# Substitutions in a nanobody designed against Chitinibacter FliT

Target, the flagellar protein FliT from Chitinibacter (possibly one domain of it): MAVFEQTIAAHCALQQQLEYTLTLARTEQWDELHERVPALVAQMQSLPVALGGLNPAQQQQLAVCIQRTDELIQALQPVLQNWQTELARLLSNLNTEQKVHNAYQVRF

Starting binder, a 115-residue nanobody: QVQLQESGGGLVQAGGSLRLSCAVSGILSFFRNMYWYRQAPGKQRELVAIIIFLNRTAYADSAKGRFTISRDNTKNTVYLQMDNLKPEDTAVYYCNARQNGVNYWGQGTQVTVSS

The site is mostly helical. It includes the target's M44 and Q45, a hydrophobic loop carrying L47, V49 and L51, and a helical stretch from Q59 to Q74 that presents I66 and the acidic D70. The nanobody meets it with all three CDRs and some framework. Numbering is sequential along each chain rather than by an antibody scheme.

All structures and binding outcomes here are computed predictions, not measurements.

## 1. L54→Y

Think of L54→Y, in CDR2, as neutral for predicted binding. Leucine rests against the target's M44 and F108, while tyrosine keeps only M44. The binder's R56 also loses its hydrogen bond to the target's M44 backbone. The position seems to tolerate a ring without profiting from it, and the starting design stays the best so far.

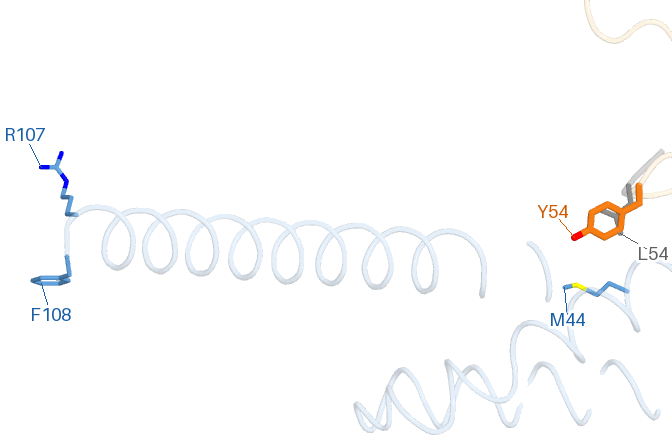
L54→Y beside the target's M44, R107 and F108, with the old side chain gray, the new one orange and target residues blue. Each close-up shows one of several predicted models, with close polar atoms joined by dashes; the text counts only contacts that most of the models share.

## 2. F53→L

Predicted affinity for F53→L is far lower than for the best design so far. This CDR2 phenylalanine lies against the target's L47, I66, T69, D70 and I73, and with leucine no reliable binding pose emerges. Leucine is still hydrophobic, so the patch probably needs the breadth and flatness of a ring.

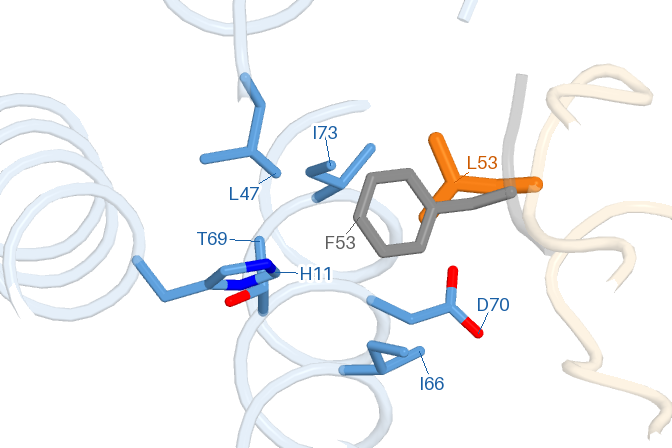
F53→L laid onto the earlier design's pose, with the target's H11, L47, I66, T69, D70 and I73.

## 3. R98→V

The R98→V variant is predicted to bind about as well as the best design so far. In CDR3, arginine hydrogen-bonds to the target's Q60 and touches A63; valine meets Q67 instead. The binder's R32 gains a hydrogen bond to the target's Q77, while the binder's N33 loses one to D70. These and other small exchanges may cancel out. The substitution is not kept.

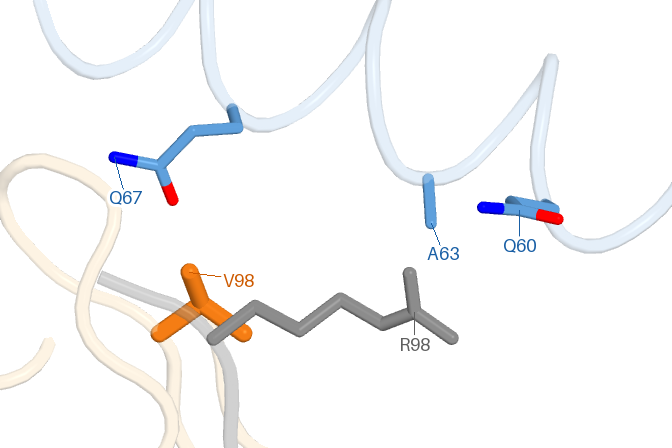
R98→V with the target's Q60, A63 and Q67.

## 4. A58→K

The modelled grip of A58→K on the target loosens sharply. The small CDR2 alanine sits against the target's V49 and L51, and the lysine variant finds no dependable pose. A long, charged side chain likely has neither room nor a partner against this hydrophobic loop.

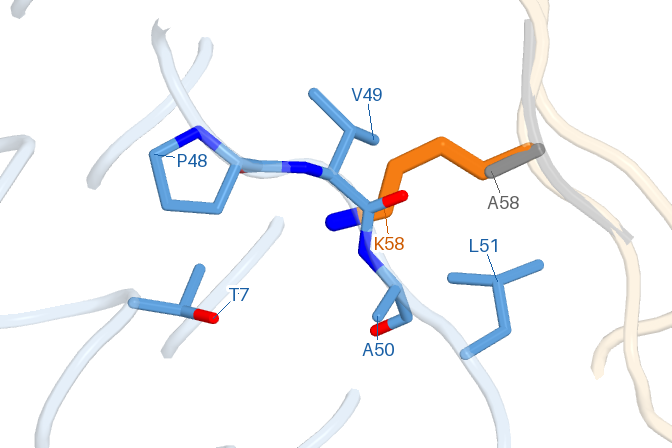
A58→K laid onto the earlier design's pose, with the target's T7, P48, V49, A50 and L51.

## 5. F53→P

After F53→P, the predicted interface is much less stable, and the binder cannot be placed with confidence. Proline's compact ring cannot span the target surface from L47 to I73 as phenylalanine does. It also restricts the backbone, which may distort CDR2.

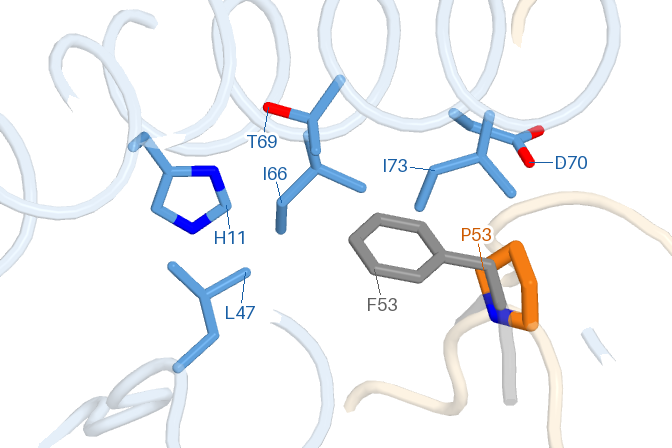
F53→P laid onto the earlier design's pose, with the target's H11, L47, I66, T69, D70 and I73.

## 6. I52→E

With I52→E in place, the target is predicted to be engaged far worse than by the best design so far. This CDR2 isoleucine nestles against the target's V49 and I66, whereas glutamate yields no trustworthy pose. Burying a carboxylate between nonpolar side chains would strip away its water with nothing in return, a likely cause of the drop.

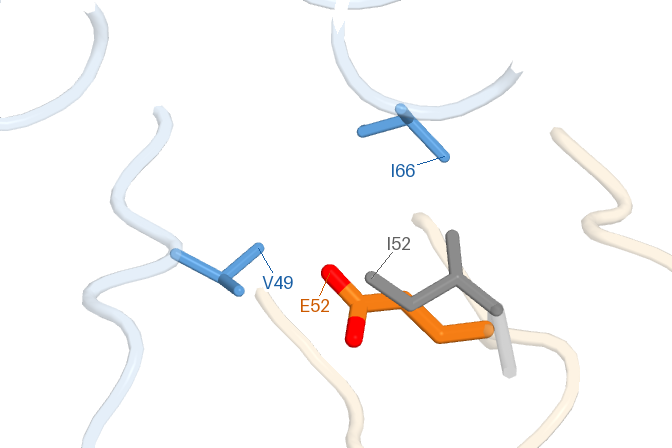
I52→E laid onto the earlier design's pose, with the target's V49 and I66.

## 7. R32→Q

Think of R32→Q as a large downgrade to predicted binding. In CDR1, arginine forms a salt bridge with the target's D70 and leans on Q74. Glutamine hydrogen-bonds to Q74 but has no charge to offer D70. The pose shifts: the binder's D61 reaches the target's G52 and G53, while the binder's N33, L47 and I50 lose contact with I66, Q59 and V49, respectively. The salt bridge appears to help hold the nanobody in register.

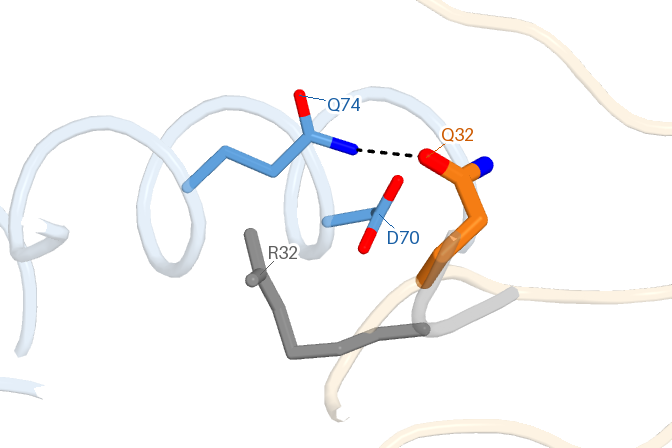
R32→Q with the target's D70 and Q74, the old binder laid onto the new pose.

## 8. A58→G

Predicted affinity for A58→G is higher than for the best design so far. Alanine presses on the target's V49 and L51, which glycine only grazes. The binder's I50 and I52 also lose contact with V49, while its framework Q44 picks up the target's P56.

The contacts alone do not explain the gain. Removing the methyl group may relieve crowding or free the backbone to settle differently, and tight space would also fit the lysine result. A58→G is carried forward in the new best design so far.

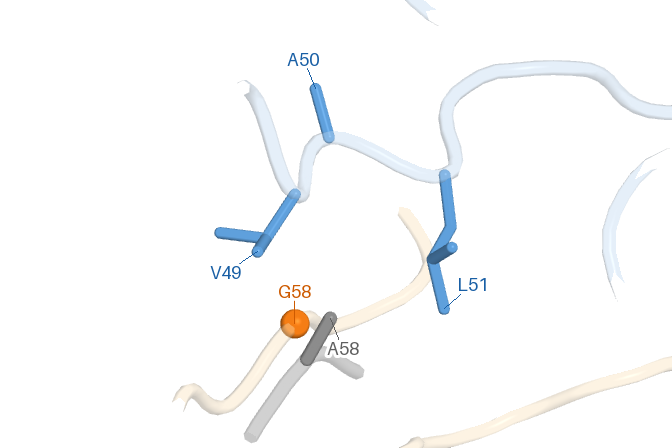
A58→G with the target's V49, A50 and L51.

## 9. F53→A

The F53→A variant is expected to bind much worse. In the best design so far, the ring touches the target's H11 as well as L47, I66, T69, D70 and I73. With only a methyl group left, no convincing pose is found. Alanine lacks proline's backbone restriction, so losing the ring seems sufficient to undo the interface.

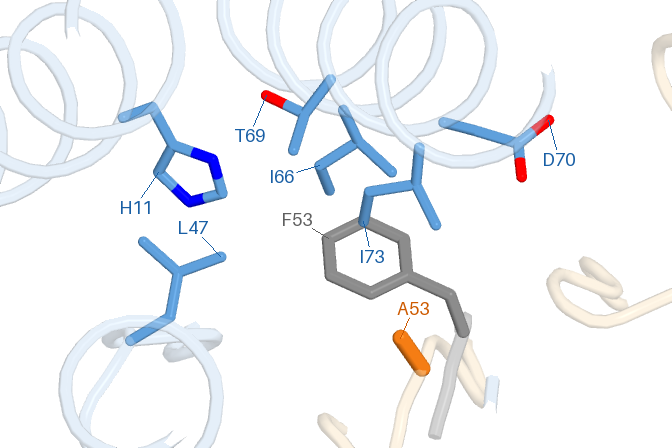
F53→A with the target's H11, L47, I66, T69, D70 and I73.

## 10. I52→F

The predicted hold of I52→F on the target slackens greatly. Isoleucine now touches only the target's I66, and phenylalanine reaches V49 too. But the pose moves, breaking the salt bridge from the binder's R32 to D70 and pulling the binder's N33 off I66. New contacts, including those to the target's M44 and Q45, do not compensate. The ring probably acts as a wedge; with the glutamate result, this suggests that size matters here as well as hydrophobicity.

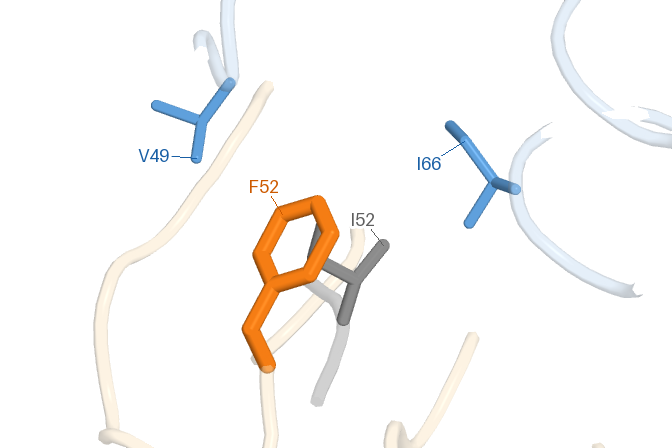
I52→F with the target's V49 and I66.

## 11. G58→L

The modelled interface after G58→L is far less stable. Glycine just brushes the target's V49 and L51, and leucine leaves the binder without a credible pose. Leucine suits those neighbors chemically, yet it fares as badly as lysine did. Bulk is the likely problem in both.

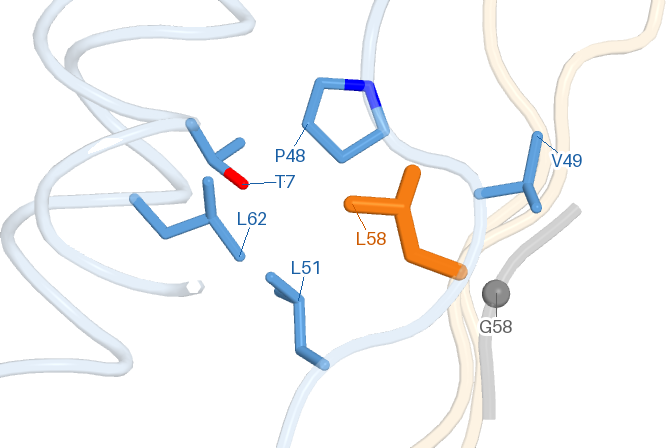
G58→L with the target's T7, P48, V49, L51 and L62.

## 12. N33→R

With N33→R, predicted engagement of the target is much poorer than for the best design so far. This CDR1 asparagine touches the target's I66 and hydrogen-bonds to D70. Arginine contacts I66, Q67 and D70 and forms a salt bridge with D70, which looks attractive locally. However, the binder's F53 loses the target's H11 and I66 while gaining M44, and the binder's Q44 leaves P56. The longer side chain may nudge the ring from its seat at a cost the new salt bridge cannot cover.

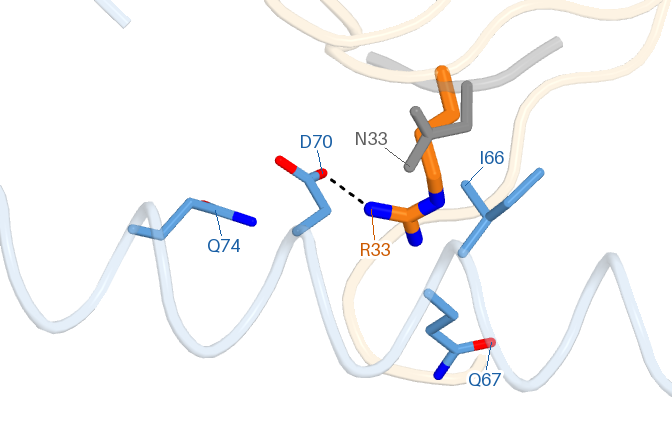
N33→R with the target's I66, Q67, D70 and Q74.

## 13. R98→Y

Think of R98→Y as an upgrade to predicted binding. In the best design so far, arginine touches the target's A63 and V64. Tyrosine keeps both and extends along the helix to Q60 and Q67, while the binder's N103 gains a hydrogen bond to Q60. A flat ring plausibly covers these small nonpolar residues and their flanking glutamines better than flexible arginine or short valine. R98→Y joins A58→G in the new best design so far.

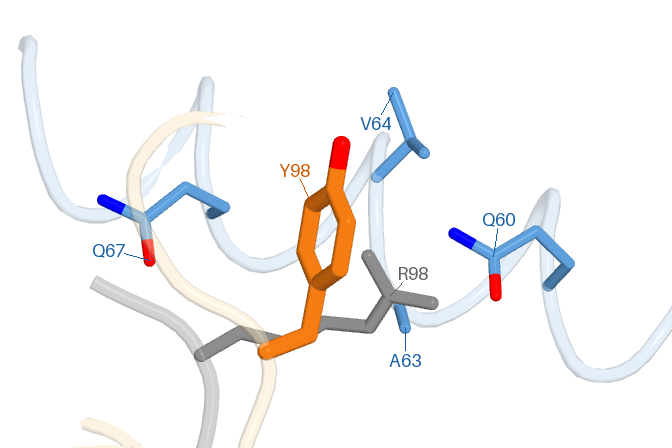
R98→Y with the target's Q60, A63, V64 and Q67.

## 14. L54→S

Predicted affinity for L54→S is lower than for the best design so far. Leucine reaches the target's M44 and F108, whereas serine makes no lasting contact with the target. Lost packing may contribute, but the contacts cannot separate that from an effect of a small side chain on CDR2 itself.

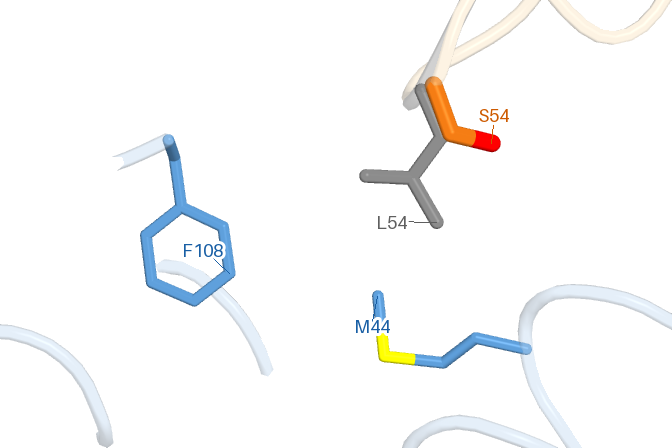
L54→S with the target's M44 and F108.

## 15. R56→S

The R56→S variant is predicted to bind worse. This CDR2 arginine hydrogen-bonds to the target's backbone at M44, Q45 and L47 and lies along V49. Serine only skims V49. Arginine's reach and multiple donors suit the backbone carbonyls exposed where a helix ends, and serine is probably too short to replace them.

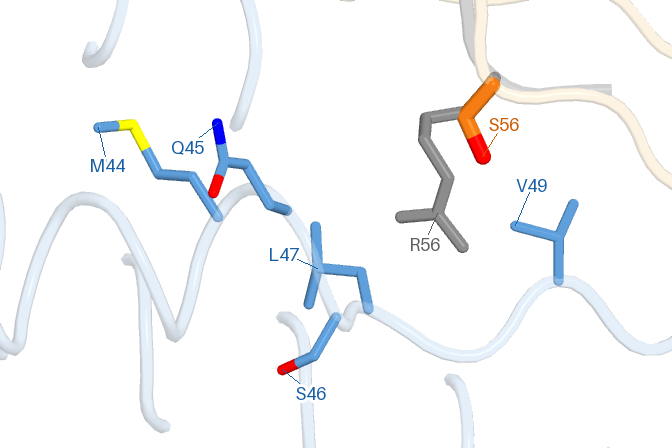
R56→S with the target's M44, Q45, S46, L47 and V49.

## 16. F53→Y

The computed grip of F53→Y on the target loosens. Tyrosine keeps the ring's contacts with the target's L47, I66, T69, D70 and I73 but loses H11. Nearby, the binder's R56 shifts its packing from the target's V49 to L47. The drop is milder than with leucine, proline or alanine, consistent with a need for an aromatic ring. The added hydroxyl may be too bulky or polar for the space near H11.

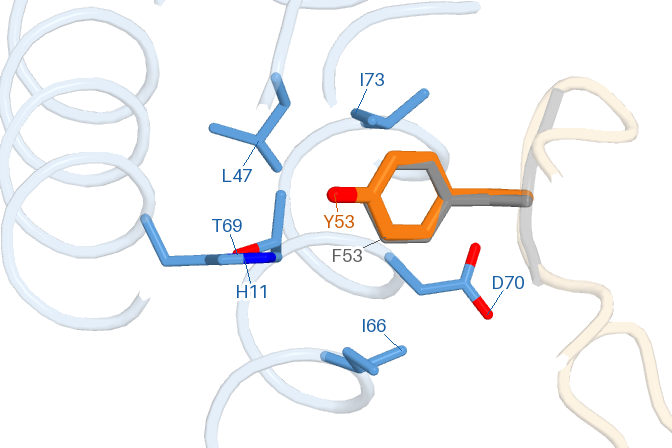
F53→Y with the target's H11, L47, I66, T69, D70 and I73.

## 17. N100→Q

After N100→Q, the predicted interface is about as stable as before. This CDR3 asparagine only just reaches the target's Q67 and E71, and glutamine makes a similarly faint contact with Q67. Lengthening an amide at the rim seems to matter little, so asparagine stays.

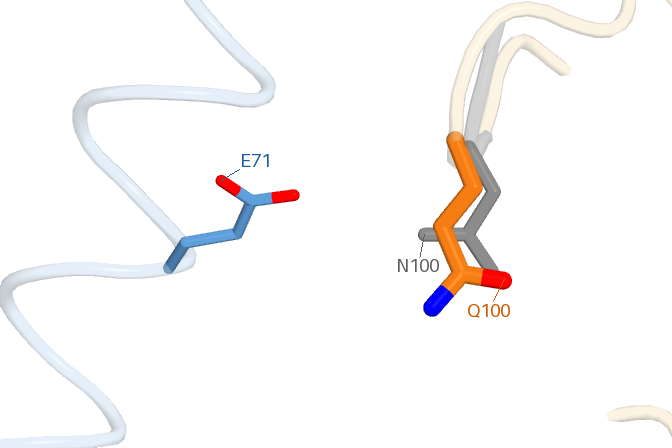
N100→Q with the target's E71.

## 18. L54→Q

With L54→Q in place, the target is predicted to be engaged about as well as by the best design so far. Glutamine gives up leucine's contacts with the target's M44 and F108 and forms no steady ones of its own. The binder's A60 gains the target's L51, while the binder's F53 loses H11 and I66 and its framework L47 loses Q59.

Serine also loses touch with the target yet fares worse, so the contacts do not explain the difference. Larger side chains may simply support the loop better. Leucine is retained.

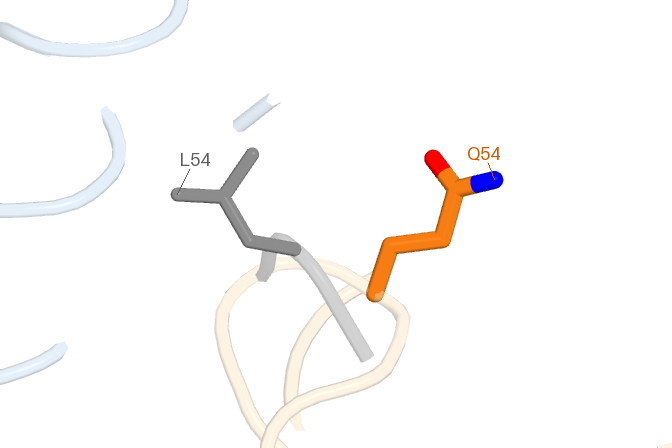
L54→Q, with the old binder laid onto the new pose and no target residue close enough to draw.

## What this target wants from a binder

The best design overall carries A58→G/R98→Y. It is predicted to bind far better than the starting nanobody, with a confidently modelled interface.

Final sequence: QVQLQESGGGLVQAGGSLRLSCAVSGILSFFRNMYWYRQAPGKQRELVAIIIFLNRTGYADSAKGRFTISRDNTKNTVYLQMDNLKPEDTAVYYCNAYQNGVNYWGQGTQVTVSS

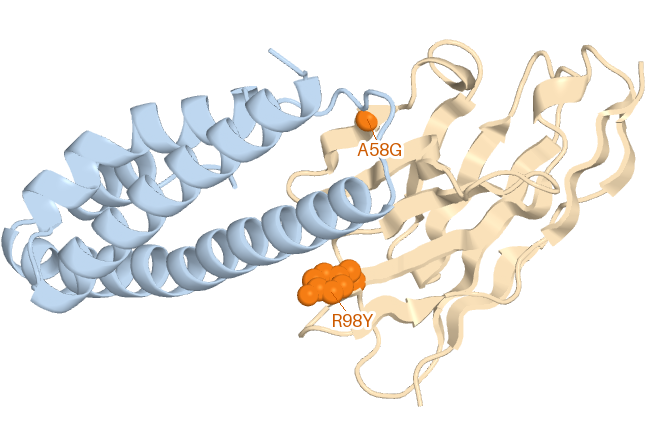
The whole final complex, with the target pale blue, the binder pale orange and the side chains that differ from the start as orange spheres.

The predictions favor an interface centered on CDR2. Binder position 53 wants phenylalanine against the target patch around L47, I66 and I73, with even tyrosine falling short. Position 52 suits a medium-sized aliphatic residue, isoleucine, beside the target's I66. Position 58 does best as glycine, leaving room for the target's V49 and L51.

Around that core, they favor the binder's R32 for its salt bridge to D70, the compact N33 for its hydrogen bond to the same target residue, and R56 for its reach to the target's backbone at M44, Q45 and L47. In CDR3, they favor tyrosine at 98, lying along the target helix from Q60 to Q67. Binder position 54 tolerates leucine, tyrosine or glutamine, and position 100 accepts either amide.

The predictions argue against removing the ring at binder position 53, charge or extra bulk at 52, large side chains at 58, loss of the charge at 32, and serine at 54 or 56. They also caution against adding local contacts that disturb the neighbors, as phenylalanine at 52 and arginine at 33 appear to do.